User: This nanobody covers a surface made mostly of beta strands on a PilZ domain-containing protein from Thalassobacillus. How should I read its mutants?

The target is: MYYRRNEAFRYSFEPNLAAKFIANTSEQTKGELHILDISLHGMKVNLPAHPYQKGDKIFIQFMLVNQQFDVDGEIVWLKPLGKKVQAGVQLSTTESVRKQLVDQLKVYAKKKNDSAG

The starting nanobody is: EVQLVESGGGLVQAGGSLRLSCAASGFTFSRRLFTWYRQAPGKEREWVAAIFPSGFANYADSVKGRFTISRDNSKNTVYLQMNSLKPEDTAVYYCNVHQFVSPSSIASYWGQGTQVTVSS

Folding the sequences together gives this model.
Amino acid sequence: MYYRRNEAFRYSFEPNLAAKFIANTSEQTKGELHILDISLHGMKVNLPAHPYQKGDKIFIQFMLVNQQFDVDGEIVWLKPLGKKVQAGVQLSTTESVRKQLVDQLKVYAKKKNDSAG
Amino acid sequence: EVQLVESGGGLVQAGGSLRLSCAASGFTFSRRLFTWYRQAPGKEREWVAAIFPSGFANYADSVKGRFTISRDNSKNTVYLQMNSLKPEDTAVYYCNVHQFVSPSSIASYWGQGTQVTVSS
């Protein structure tokens, strides 16, 4: 993983990162999802099967190293995959949260590389 | 330690208003989703409203247009303004937050609840 001022930031999780979620505005689908990758403004996730729609609001909680992130966003695309649904989420993060995310992803990536072997 | 303390409940006539408060401590308030739930006697706990760190708010259909959730980060407090109250809104109202207690384990924290009783 890397970050440059003039390049898109993106990190792919291996293995995918478990996170807690709540989806929809009225009656909630709740549970665990897995984050496949994350950027400053979006994520790709695997959700449990459910009839989600584009525009559904989603709240996602996940832990990187020792910091919890509570983020919200909107489902912008869906791809059914049998027992699960792959989705793209446009995040509604502040600049401060995005900077903290980048910092924690750098620590996460270093820790994973240091434990490889 | 994580603490949530609800207040502001009481007895009110139908059509009236109440403002509930949830005072929070023991975690980074501004970075957390807060949720209000309610539980009427003999019923399951029901989701009411949520407010995200971004300030975006979601509501259950049954309260939409009558209830407003808000937050004041300077006071570490979440509010639920309840207008046009109906007898069906009678319940104990709970504030809720989720906090990771380890990298792989998340815990749910609840306040003691505050009773709202709406008389017809």
């Amino acid at each position: 993983m890397y970050y440059r001022r003039n390049e898109a930031f993106r990190y792919s999780f291996e293995p995918n990162l478990a996170a807690k979620f709540i989806a929809n505005t009225s009656e909630q689908t709740k549970g665990e999802l897995h984050i496949l990758d994350i950027s400053l403004h979006g994520m790709k996730v695997n959700l449990p099967a459910h009839p989600y729609q584009k525009g559904d609001k989603i709240f996602i909680q996940f832990m990187l190293v020792n910091q919890q992130f509570d983020v919200d966003g909107e489902i912008v695309w869906l791809k059914p995959l049998g027992k699960k649904v792959q989705a793209g989420v446009q995040l509604s993060t502040t600049e401060s949260v995005r900077k903290q995310l980048v910092d924690q992803l750098k620590v996460y990536a270093k820790k994973k590389n240091d434990s490889a072997g | 330690e994580v603490q949530l303390v609800e207040s502001g409940g009481g007895l009110v006539q139908a059509g009236g208003s109440l403002r509930l408060s949830c005072a929070a401590s023991g975690f980074t308030f501004s970075r957390r989703l807060f949720t209000w739930y309610r539980q009427a006697p003999g019923k399951e706990r029901e989701w009411v409203a949520a407010i995200f760190p971004s300030g975006f708010a979601n509501y259950a259909d049954s309260v939409k247009g009558r209830f407003t959730i808000s937050r004041d980060n300077s006071k570490n407090t979440v509010y639920l303004q309840m207008n046009s109250l109906k007898p069906e809104d009678t319940a104990v109202y709970y504030c809720n937050v989720h906090q990771f207690v380890s990298p792989s384990s998340i815990a749910s924290y609840w306040g003691q609840g505050t009773q709202v009783t709406v008389s017809s």

Advisor: All structures and binding outcomes here are computed, with no experiment behind them. Numbering runs sequentially along each chain, without an antibody scheme. Swaps are always in the binder, and each mutant is compared with the reference, the best design so far.

User: Binder F56 rests on target K57. Binder F100, in CDR3, lies against target Q61, F62, M63 and Q68, with a backbone hydrogen bond to Q68. What do F56D and F100M do to the interaction?

Advisor: They loosen it in the prediction, and no reliable pose emerges. Flexible methionine may replace the flat ring poorly, though either swap could be responsible.

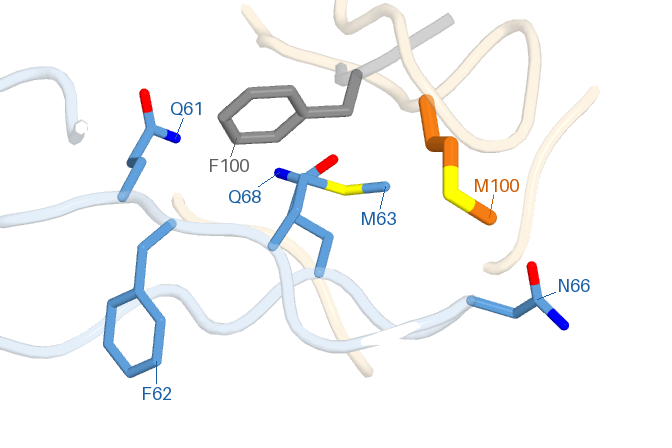
F100M near target Q61, F62, M63 and Q68, with the old side chain gray, the new one orange and target residues blue. These views use one predicted model apiece and draw its polar contacts as dashes; some don't hold up in repeat predictions, and the text doesn't count them.

User: In CDR1, L33 touches target F59 and hydrogen-bonds through its backbone to target D70. Binder Q99 grazes target Q68. How would affinity compare with L33V, Q99Y and F100L?

Advisor: Predicted affinity is far lower, and the pose is uncertain. Valine and leucine remain hydrophobic but are smaller than what they replace, so shape may matter.

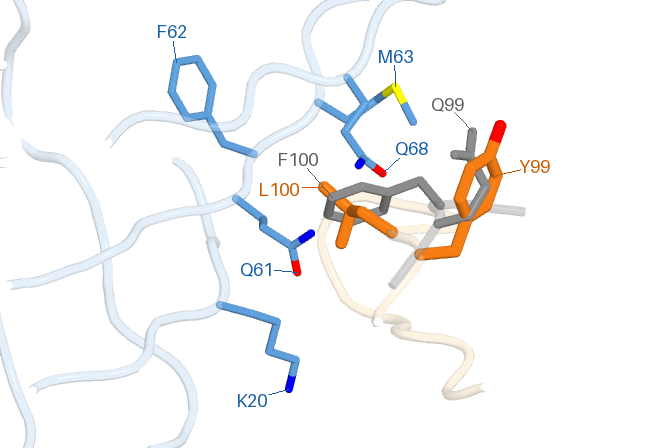
F100L and Q99Y near target K20, Q61, M63 and Q68.

User: Binder R32, like F100, leans on target Q68. Do R32F and F100V favor or disfavor binding?

Advisor: They strongly disfavor predicted binding. The contacts are unresolved, but valine probably cannot span the patch that the ring covers.

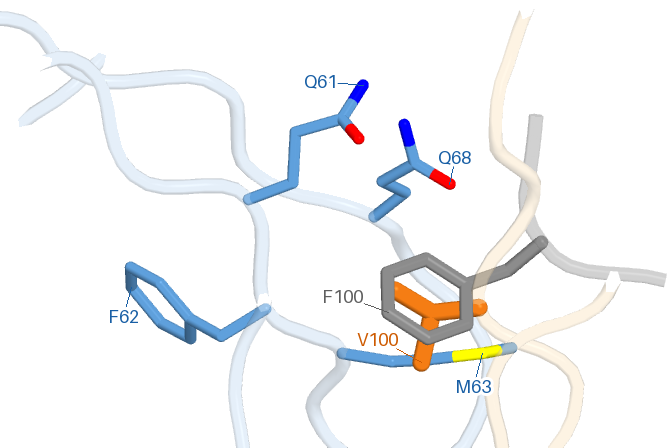
F100V near target Q61, F62, M63 and Q68.

User: Binder P103 just brushes target M63. Is a mutant with F100Q and P103W a stronger or weaker binder?

Advisor: Much weaker, as modelled, with no dependable placement. Losing the aromatic ring and losing proline's restraint on CDR3 are both plausible causes.

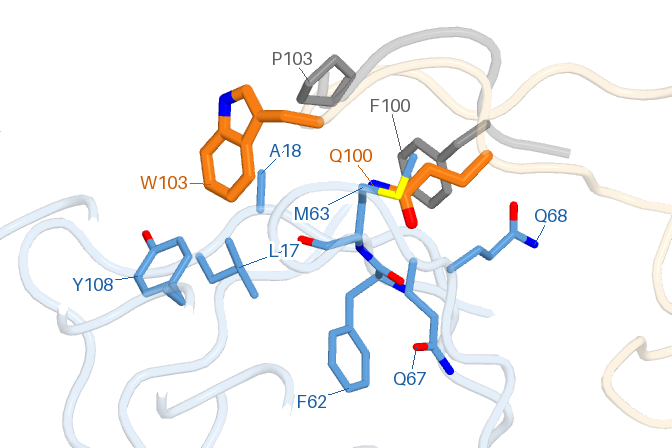
F100Q and P103W overlaid on the reference pose, near target F62, M63 and Q68.

User: Binder R31 hydrogen-bonds to target Q100. Could R31I, L33S and Q99L boost binding?

Advisor: No, they are predicted to reduce it. The pose is unclear, but isoleucine cannot make that side-chain bond, and serine offers target F59 little nonpolar surface.

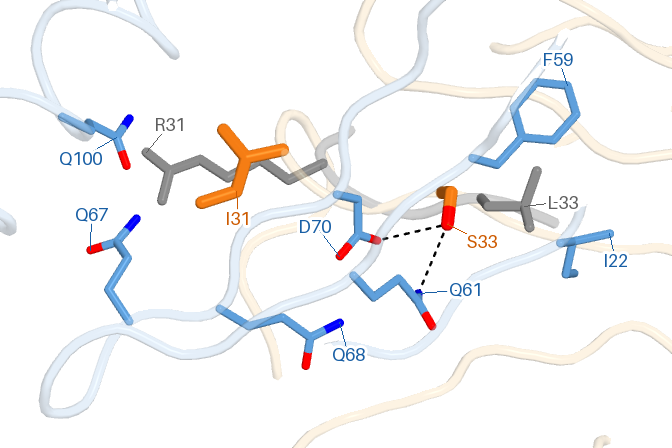
L33S and R31I near target F59, D70 and Q100.

User: In CDR2, F52 sits against target F59 and D72. Are F52N and P103V predicted to strengthen or weaken binding?

Advisor: To weaken it greatly, leaving no trustworthy pose. Polar asparagine may be a poor neighbor for target F59, although the proline is lost too.

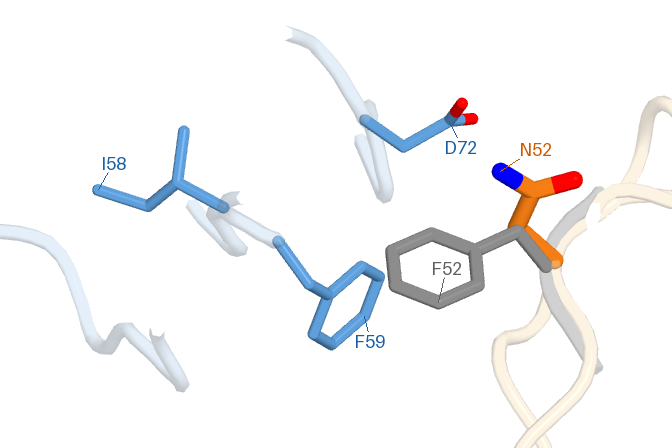
F52N overlaid on the reference pose, near target F59 and D72.

User: Binder N58 skims target N24 and K57, while binder S105 has no lasting contact. What do N58S, Q99R and S105D do?

Advisor: They loosen the modelled interaction, and the placement becomes doubtful. The old contacts are too faint to explain why.

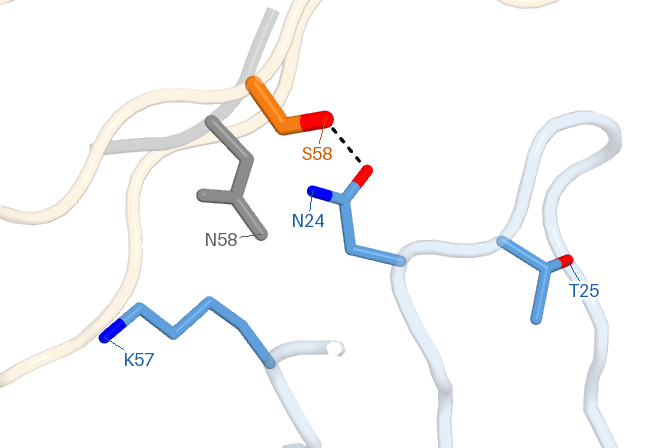
N58S near target N24, T25 and K57.

User: Binder P53 rests on target D70. Imagine the reference with only P53R and F100H changed. How does affinity compare?

Advisor: It is predicted to be far lower, without a settled pose. Arginine could in principle pair with that aspartate, but CDR2 may need its proline, and histidine is smaller and more polar than phenylalanine.

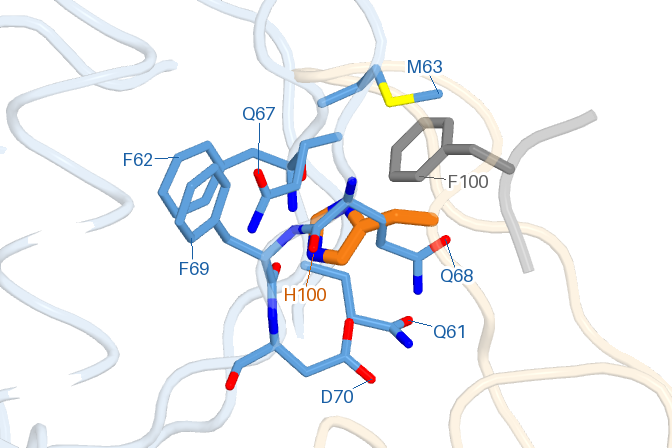
F100H overlaid on the reference pose, near target Q61, F62, M63 and Q68.

User: Binder S54 hydrogen-bonds to target D72. Do F52Y, S54I and F100N favor binding?

Advisor: They heavily disfavor it in the prediction. No convincing complex shows which matters most: added bulk at 52, the missing hydroxyl at 54 or the missing ring at 100.

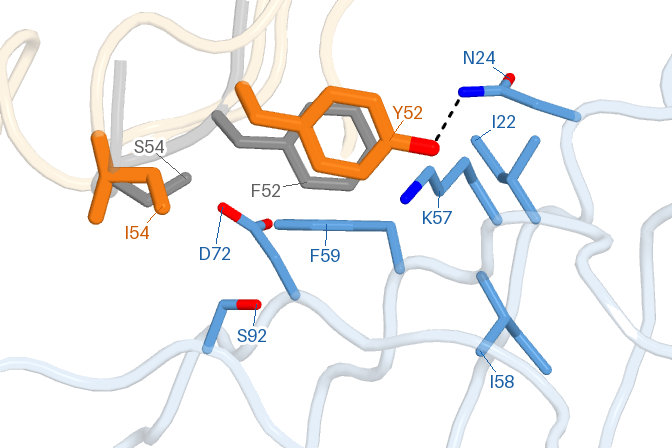
F52Y and S54I near target K57, F59 and D72.

User: R31G removes the side chain that reaches target Q100, and F100Y adds a hydroxyl to the ring beside target M63. Stronger or weaker?

Advisor: Weaker by prediction, with an unreliable pose. Even tyrosine may fit imperfectly, or glycine may make CDR1 too flexible.

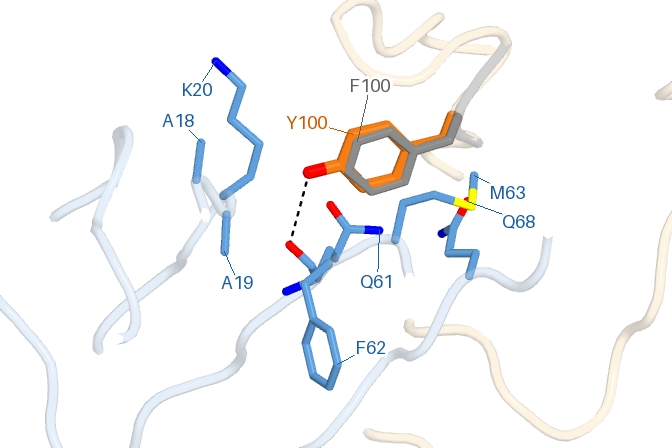
F100Y near target Q61, F62, M63 and Q68.

User: Could R31I, L33A and S54N, at the contacts with target Q100, F59 and D72 respectively, improve binding?

Advisor: No, predicted binding falls sharply. The new contacts cannot be read, but alanine likely leaves a gap beside target F59.

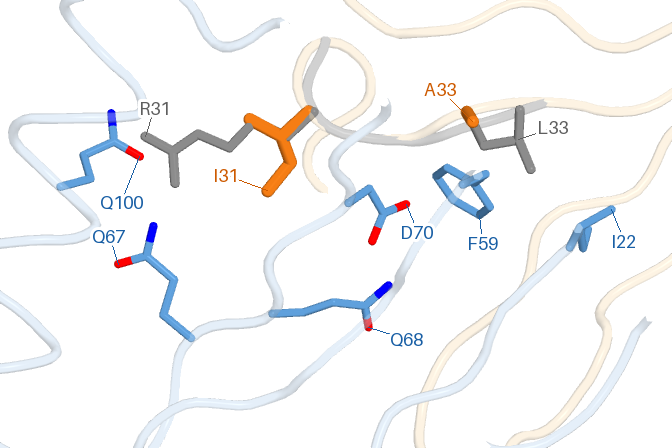
L33A and R31I overlaid on the reference pose, near target F59, D70 and Q100.

User: L33E changes the residue touching target F59 and D70, and F56Y the one on target K57. What is the prediction?

Advisor: Much weaker binding, with no firm pose. Glutamate plausibly suits neither the aromatic ring nor the nearby aspartate, though tyrosine's share is unknown.

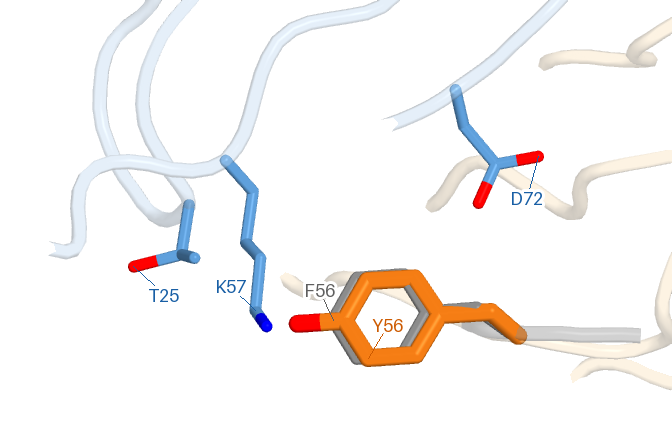
F56Y overlaid on the reference pose, near target T25, K57 and D72.

User: Binder H98 makes backbone hydrogen bonds to target Q61 and Q68, while binder F34 and S108 have no stable contact. What do F34L, H98N and S108E do?

Advisor: They tighten the predicted interaction, and this mutant becomes the reference. N98 hydrogen-bonds to target Q61 and keeps the backbone bond to Q68, while L34 and E108 make no consistent contact. Binder W47 gains a backbone bond to target Q28, W47 and N58 settle onto target F59, and S54 loses its bond to target D72. Asparagine's small amide may suit the neighboring glutamine, but the three swaps share the credit.

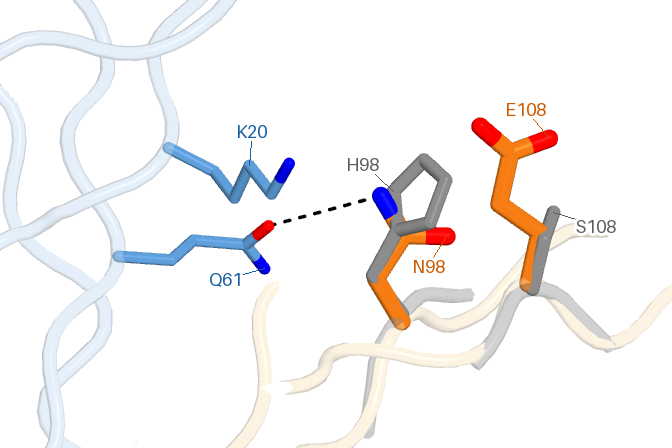
H98N and S108E near target K20 and Q61.

User: Binder Q99 still only grazes target Q68, and binder V101 has no regular contact. How would affinity compare with Q99F and V101G?

Advisor: Far lower than the new reference, as computed, and the pose is lost. The contacts do not explain it, but these residues may shape the loop that presents F100.

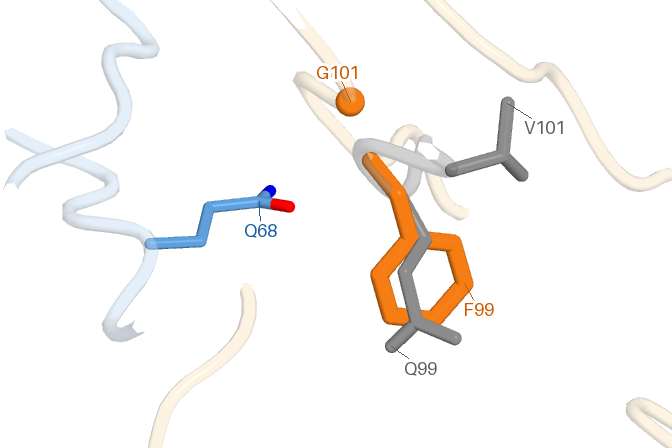
Q99F and V101G overlaid on the reference pose, near target Q68.

User: Binder F56 now lies against target D72 and S92, and binder A57 has no persistent contact. Do F56S and A57T favor or disfavor binding?

Advisor: They favor predicted binding, and both carry forward. S56 hydrogen-bonds to target D72, while T57 still makes no steady contact. A small hydroxyl donor probably suits that carboxylate better than a bulky ring or another acid would.

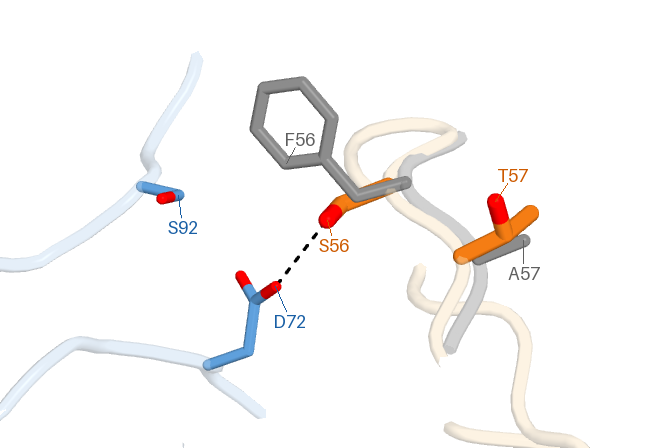
F56S and A57T near target D72 and S92.

User: Binder R31 now only skims target Q67, D70 and Q100, while binder F52 contacts target F59, D70, V71 and D72. Is the R31K and F52V mutant stronger or weaker?

Advisor: Stronger in the prediction, so it becomes the reference. K31 brushes target D70, and V52 keeps contact with target F59 and D72. Binder R32, L33 and Y37 gain packing on target D70, F59 and K30 respectively, while W47 leaves target F59 and I106 leaves target Q61. A compact hydrophobe at 52 may let its neighbors seat better, though lysine could contribute.

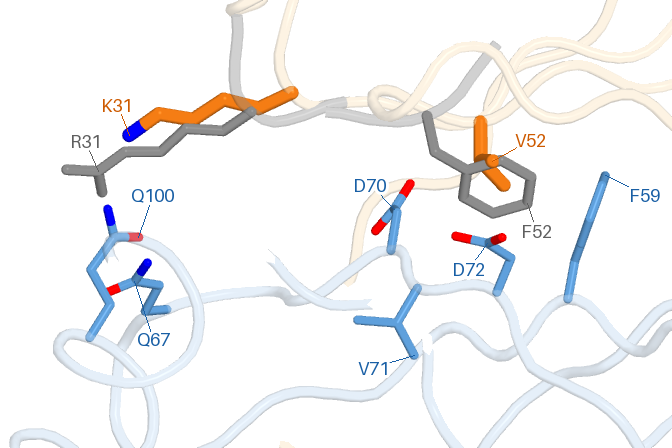
F52V and R31K near target F59, D70 and D72.

User: Which design is best overall?

Advisor: That last mutant, carrying R31K, F34L, F52V, F56S, A57T, H98N and S108E. Its predicted binding is far better than the start's, and its interface is modelled with confidence.

Its sequence is: EVQLVESGGGLVQAGGSLRLSCAASGFTFSKRLLTWYRQAPGKEREWVAAIVPSGSTNYADSVKGRFTISRDNSKNTVYLQMNSLKPEDTAVYYCNVNQFVSPSSIAEYWGQGTQVTVSS

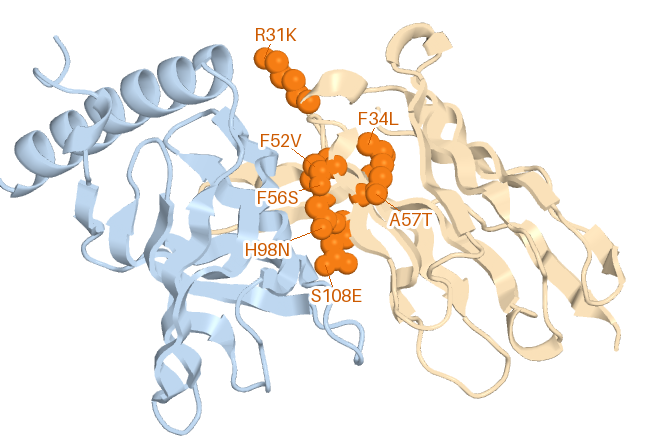
The final complex, with the target pale blue, the binder pale orange and the side chains that differ from the start as orange spheres.

User: What does this target want from a binder?

Advisor: The predictions favor phenylalanine at binder 100, covering target Q61, F62, M63 and Q68, with a small amide at 98 bonding to Q61. Around target F59 they favor nonpolar side chains, leucine at binder 33 and compact valine at 52. Backbone hydrogen bonds from binder 98 and 100 to target Q68, and from 33 to target D70, anchor the loops.

The target's charges are met by complementary groups. In the final model, binder S54 and S56 hydrogen-bond to target D72, binder R32 forms a salt bridge with target D70, and binder E108 forms one with target K20. The framework also takes part, with W47 against target I22, Q28 and K30.

The predictions argue against replacing binder F100, L33, Q99 or the prolines at 53 and 103, and against acids at 33 or 56. Every mutant with such a change fares worse, but each carries several swaps, so no single position is proven essential.